The target is TonB from Pseudomonadota, an energy transducer that powers nutrient uptake across the outer membrane; the sequence here may be just one domain of it.

Target sequence: MATVARKEGEGASSHSRSEPRTAAQAARPVPEGARPLFFAHIRYPWQARRMGWQGRVEVGFDVLARRLNHVRLLASSGHHVLDDAALDGVKAVDRVDLADGSYVLPVRFVLQ

Starting nanobody (VHH): EVQLVESGGGLVQAGGSLRLSCVASGIISSNNVMAWYRQPPGNERDWVATIFRDRTWYADSVKGRFTVSRDNAKNTLYLQMNSLEPEDTATYYCWDYNRQIWGQGTLVTVSS

This is the structural model for those sequences.
């Protein structure tokens, strides 16, 4: 079954907004043990699967008091349908056991 | 109120195998994100494996040696542990993300 998979080894995307303060307060990669929770909520859209679209999306978000904030697209796959699937899946995660801070989650949509 | 009860722990020689069970008092559907964690003596709880539907994820330290599975008809999550090492000594916990509940744990001791 071709479904969403996220693999370790993808580095966090450096996303500079030119803010001089510690914007690079270093969005950190989502830890290994936390990634499956997000991947479980990300669905491969049927339209993208039918069209054979694959790609990589980078999703950013902030954590405050175990809750997600500011879920945002850091890098597009080139396909709105895949980008939206990743964003929507991340937004569906209600609680996380992550320290407060900024995170990057690379999401790969790969067909088998 | 749903509870998770782990069993199958015990003392085993290095190189041996154990199968842990986690029985839920309520229904665990394939839509539940279920996981195994372990807490080595005097240490923090570490992620071991996660299962969602037919997808599984493993910590690098256990890949190829441990297998997570579930039997939805029995409301049971399993962890097959092969090629056990002393470093696998820990209390193993079952976790249901959707309900946000932990089991009470089962102790695994691997002796050299």

The site takes in a stretch of the target from E32 to I42 and nearby loop residues, including R95. Numbering runs sequentially along each chain and follows no antibody scheme. All structures and effects described here come from computation, and none has been tested by experiment.

At the start, the binder's framework W47 lies against target E32, G33 and P36. In CDR2, T50 meets target P36, F52 meets A40, W57 covers P36 and F39, and R55 hydrogen-bonds to the F39 backbone. In CDR3, Y97 rests on target L37 and H41 and hydrogen-bonds to the backbone of D94 and R95, while Q100 leans on R95.

The first design, A59K in the binder's CDR2, is predicted to boost binding. The alanine only grazes target E32, whereas the lysine reaches it and forms a salt bridge. A positive charge plausibly suits this spot, since the binder's own D60 also sits near that glutamate. This design becomes the current lead.

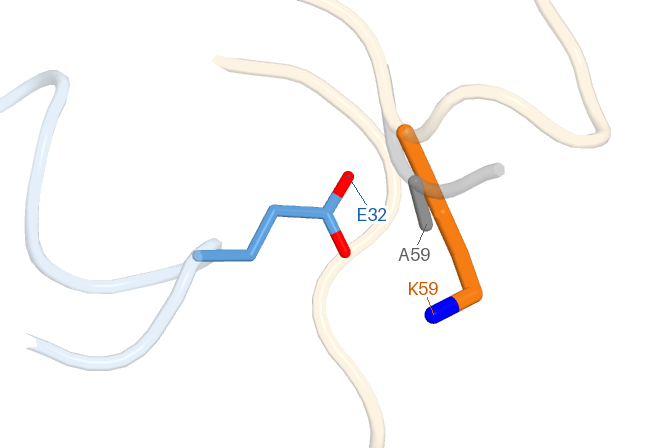
A59K beside target E32, with the old side chain in gray, the new one in orange and target residues in blue. The close-ups each come from a single predicted structure, whose polar contacts are dashed; the discussion ignores those that don't recur across predictions.

F52L, also in CDR2, is computed to be strongly unfavorable. The phenylalanine lies against target A40, and the leucine hardly reaches it. Alanine offers little surface, so the binder probably has to supply a long, broad side chain to close the gap. F52 stays.

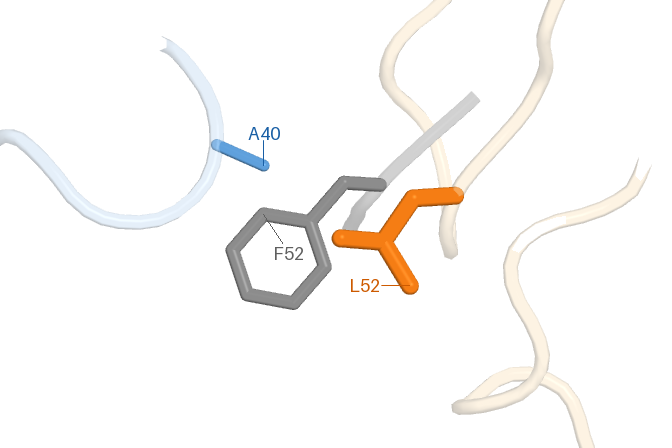
F52L and target A40.

With R55M, the nanobody is less likely to bind, by the model. In the current lead, this CDR2 arginine hydrogen-bonds to the backbone of target F39 and I42. Methionine has no side-chain donor and only brushes A40. The lost bonds may contribute, though one substitution cannot show that they are needed. The change is dropped.

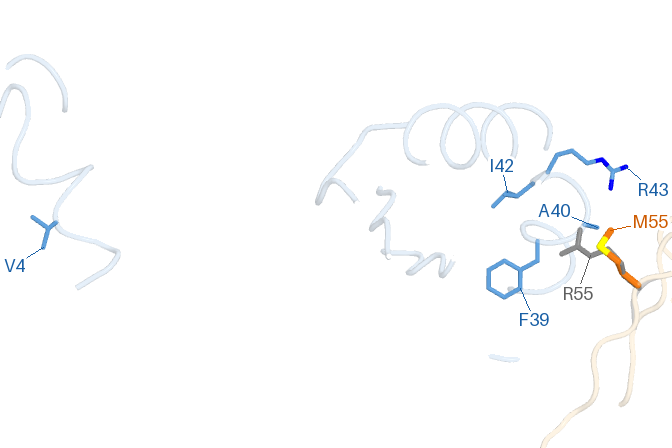
R55M with target F39, A40 and I42.

T50S in CDR2 outperforms the current lead in silico. Both residues touch target P36, but with a methyl group gone, the binder settles into a shifted pose. Its framework Y37 and CDR3 Y97 gain hydrogen bonds to the backbone of target G33, and its W95 comes to rest on target D97. In exchange, Y97 gives up its contacts with target R95. The smaller side chain seems to let the binder seat better around the proline, with the benefit appearing at other positions. The current lead is now T50S/A59K.

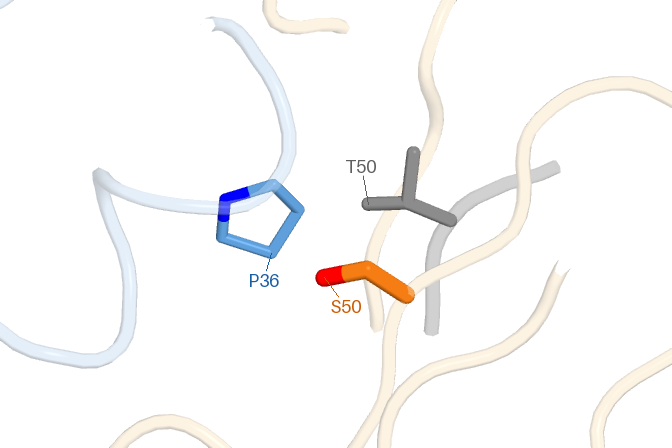
T50S at target P36.

Y97F, in CDR3, is far inferior by the score. Phenylalanine keeps the contact with target L37 but lacks the hydroxyl that bonds to the G33 backbone. The binder's Q100 also loses a hydrogen bond to the backbone of target V96. Since the ring is unchanged, the hydroxyl appears to help anchor the loop, and the tyrosine is kept.

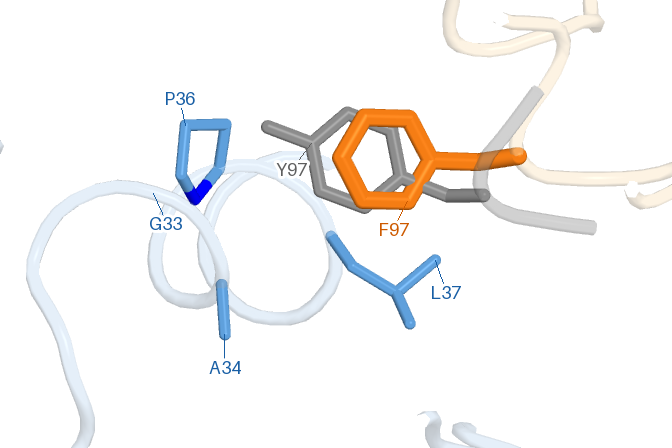
Y97F among target G33, A34, P36 and L37.

Y97L is predicted to diminish binding sharply. Leucine still touches target L37, but it cannot bond to G33. The pose shifts, and the binder's Y37 loses its own bond to G33 as well. Hydrophobic contact with L37 does not seem enough to hold this arrangement, so the current lead stands.

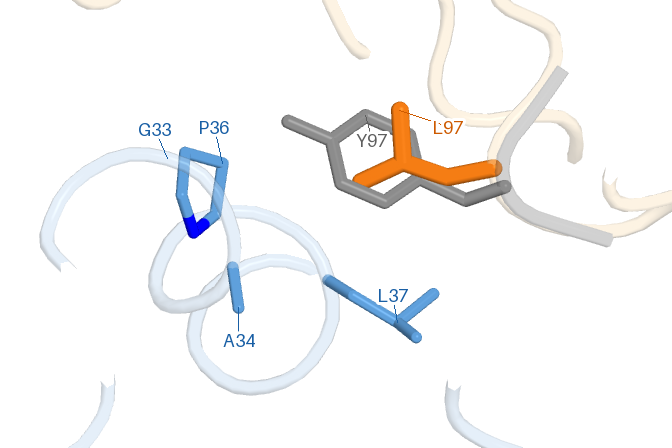
Y97L with target G33, A34, P36 and L37.

The design carrying W57F in CDR2 underperforms by a wide margin in silico. Tryptophan spans target R6, P36 and F39, while the smaller ring keeps P36 and F39 but no longer meets R6. The bond from binder Q100 to target V96 also disappears. The indole's extra area probably matters, both for covering the target and for steadying the pose. W57 is retained.

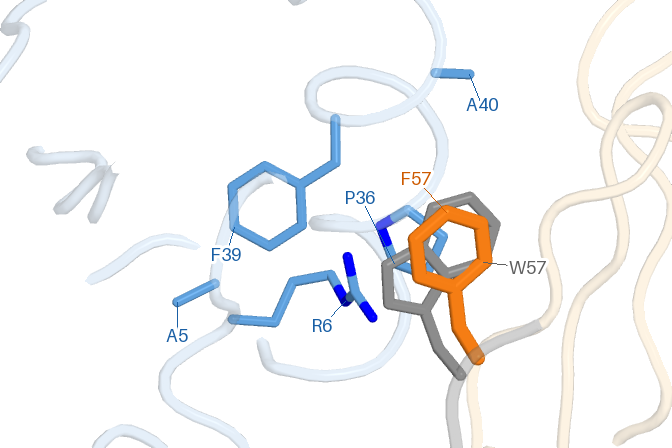
W57F with target R6, P36 and F39.

S50V makes the nanobody much less likely to bind, by the model. Serine sits against target P36, but the valine design yields no reliable pose, so its contacts cannot be read. Valine is branched like the original threonine and lacks a hydroxyl, which makes crowding and lost polarity both possible causes. The serine remains.

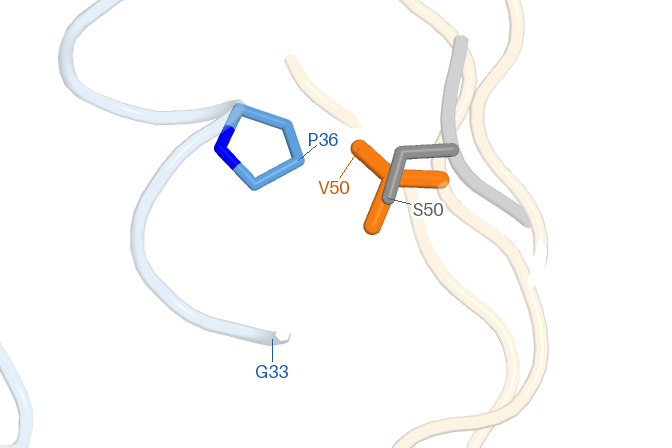
S50V near target G33 and P36.

Q100R, in CDR3, leaves predicted binding about where it was. Glutamine touches target R95 and bonds to the V96 backbone. Arginine instead forms a salt bridge with target D97 and lies against R66, close to a like charge. Elsewhere, binder V33 loses touch with target L37. On a patch of mixed charge, attraction and repulsion may roughly cancel. The change is not adopted.

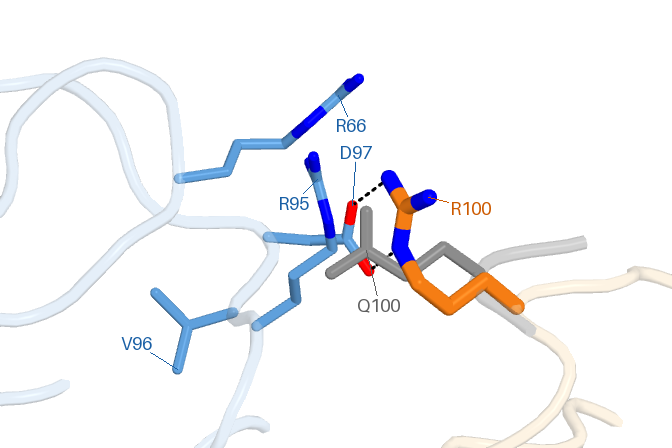
Q100R among target R66, R95, V96 and D97.

T56K in CDR2 is computed to be roughly neutral. The threonine's backbone hydrogen-bonds to target R6, and the lysine has no consistent contact with the target. That bond apparently adds little, and the current lead keeps T56.

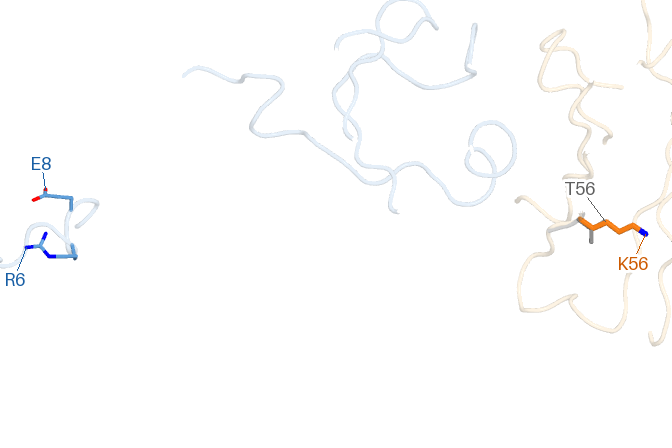
T56K near target R6 and E8.

R55S is inferior by the score. The arginine bonds to the backbone of target F39, although it also sits near the positive charge of target R6. Serine removes that repulsion and hydrogen-bonds to R6, but the F39 bond is gone, as is the one from binder Q100 to target V96. The new contact does not appear to repay the losses, and R55 stays.

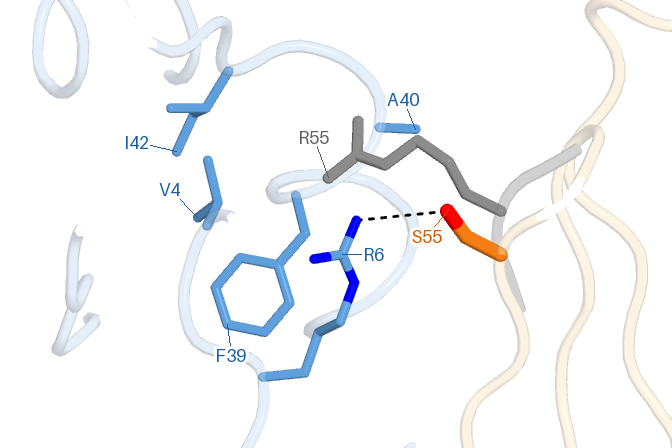
R55S with target R6, F39, A40 and I42.

The model finds Y97D highly unfavorable. Aspartate stays in contact with target L37 but makes no bond to G33. The bonds from binder Y37 to target G33 and from binder Q100 to target V96 go too. A short, charged side chain is a poor neighbor for leucine, and it cannot donate a hydrogen bond as tyrosine does. The change is discarded.

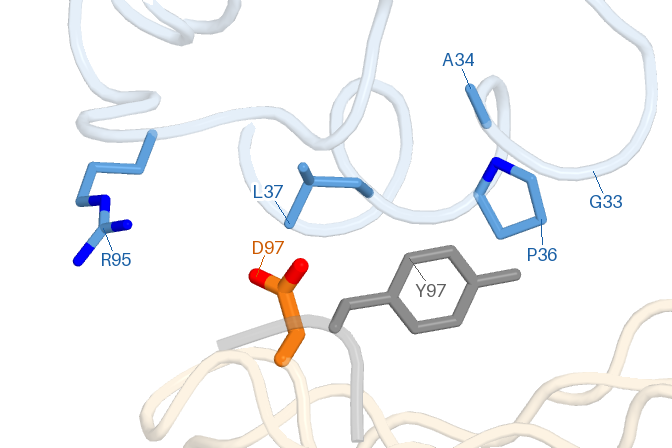
Y97D with target G33, L37 and R95.

K59A, which restores the starting residue, performs about the same as the current lead in silico. In this comparison, lysine and alanine alike only skim target E32. The salt bridge is thus not a constant feature, and the lysine may matter less since T50S shifted the pose. With nothing gained by reverting, K59 is carried forward.

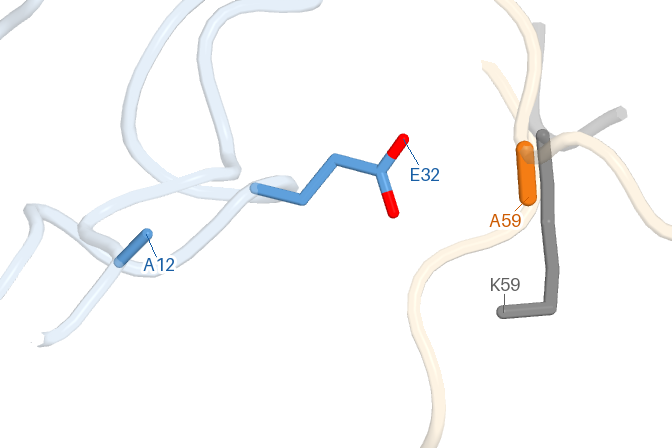
K59A near target A12 and E32.

Q100M is superior by the score. Glutamine touches target R95 and bonds to the V96 backbone; methionine gives up that bond and lies across R66, R95 and D97. These charged residues also have nonpolar stems, and a flexible, neutral side chain can probably nestle among them without the repulsion that arginine meets. The result also warns against blaming earlier setbacks on the lost V96 bond alone. T50S/A59K/Q100M becomes the current lead.

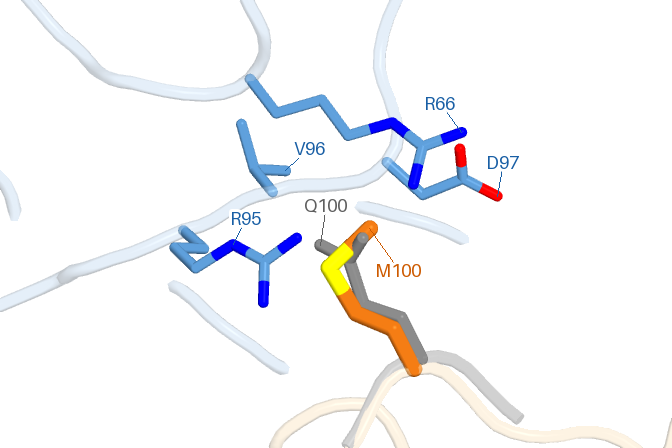
Q100M among target R66, R95, V96 and D97.

Y97F, made this time alongside M100, is predicted to diminish binding. The phenylalanine touches target A34 as well as L37, but the bond to the G33 backbone is again missing. The penalty is milder than before, perhaps because of the added contact or the support of M100. It still points to the value of the hydroxyl, and Y97 stays.

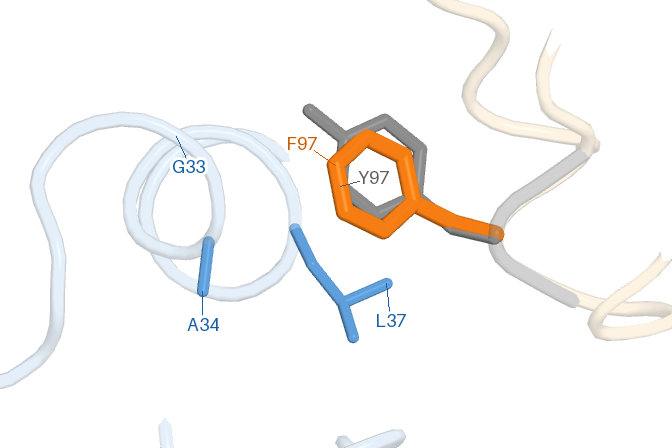
Y97F with target G33, A34 and L37, the old binder laid onto the new pose.

With Y97R, the design is far less likely to bind, by the model. Arginine keeps the contact with target L37, forms a salt bridge with D94 and bonds to the R95 backbone, though it comes close to the positive charge of R95. It abandons the G33 bond, and binder W95 loses its contact with target D97. Where the side chain bonds seems to matter more than how many partners it finds. The current lead is unchanged.

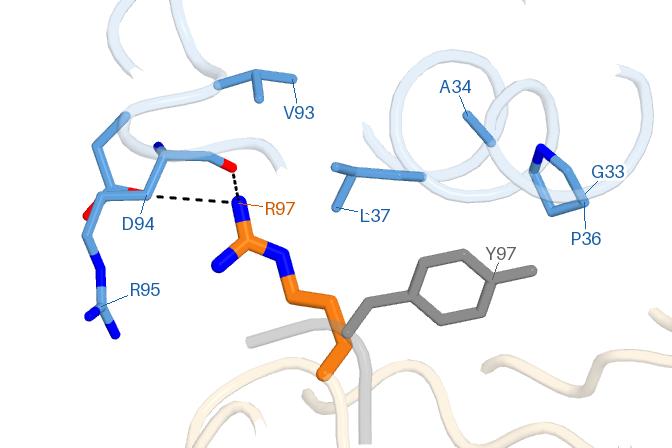
Y97R with target G33, L37, D94 and R95.

R55A has no appreciable effect on predicted binding. The arginine's bond to the target F39 backbone is lost, and alanine makes no lasting contact in its place. That bond therefore looks dispensable, at least with M100 present. Methionine and serine were tried in earlier leads, and the contacts do not explain why they cost more than alanine does here. R55 is kept.

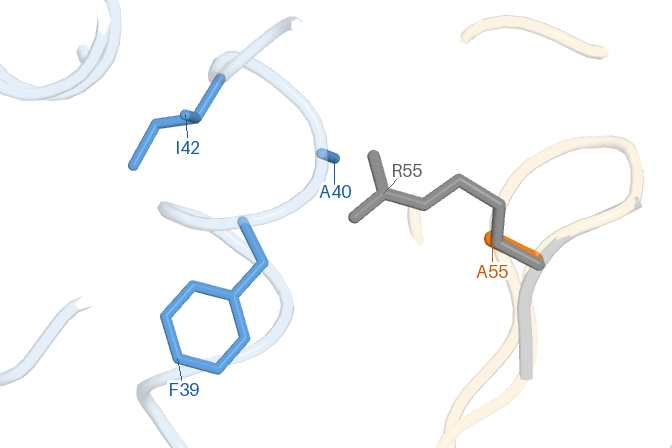
R55A near target F39, A40 and I42.

S50I underperforms badly in silico. Where serine fits against target P36, isoleucine leaves the model unable to place the binder with confidence. Serine does better here than threonine, and much better than valine or isoleucine, which suggests a tight space that dislikes branched side chains, especially nonpolar ones. The change is not kept.

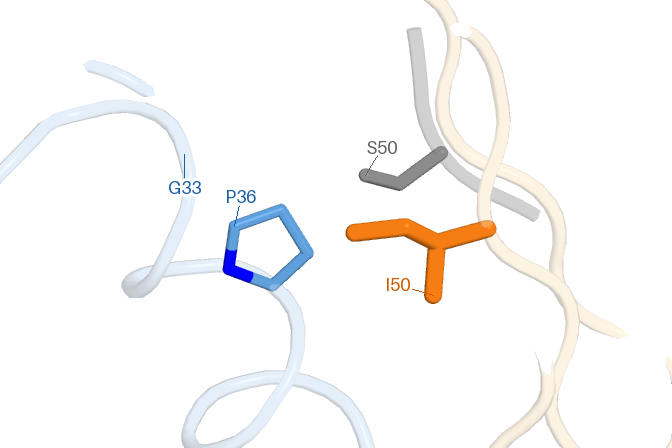
S50I near target G33 and P36.

The best design overall is T50S/A59K/Q100M. It is far superior to the start by the score, and its interface is predicted with confidence.

Final sequence: EVQLVESGGGLVQAGGSLRLSCVASGIISSNNVMAWYRQPPGNERDWVASIFRDRTWYKDSVKGRFTVSRDNAKNTLYLQMNSLEPEDTATYYCWDYNRMIWGQGTLVTVSS

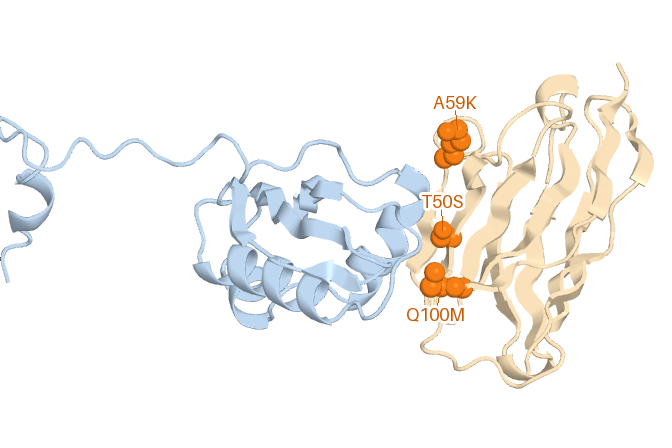
The whole final complex, with the target in pale blue, the binder in pale orange and the side chains that differ from the start as orange spheres.

The predictions favor a binder that fits closely around the target's helical stretch from E32 to A40. They call for a small serine at binder position 50 against target P36, with large aromatics nearby: F52 on target A40, and W57 across target P36 and F39. At binder position 97 they favor tyrosine, which both touches target L37 and bonds to the G33 backbone. The binder's V33, Y37, W47 and W95 also line the interface, but none was varied.

At the target patch formed by R66, R95 and D97, the model prefers a neutral, flexible methionine at binder position 100 to glutamine, while arginine brings no gain. A lysine at binder position 59 can pair with target E32, though its benefit depends on the background. Binder position 56 tolerates lysine, and position 55 gives mixed results, with nothing tried beating arginine. The changes the predictions count most heavily against are branched hydrophobic residues at binder position 50, smaller side chains at 52 or 57, and replacing the tyrosine at 97, even when the substitute offers a new salt bridge.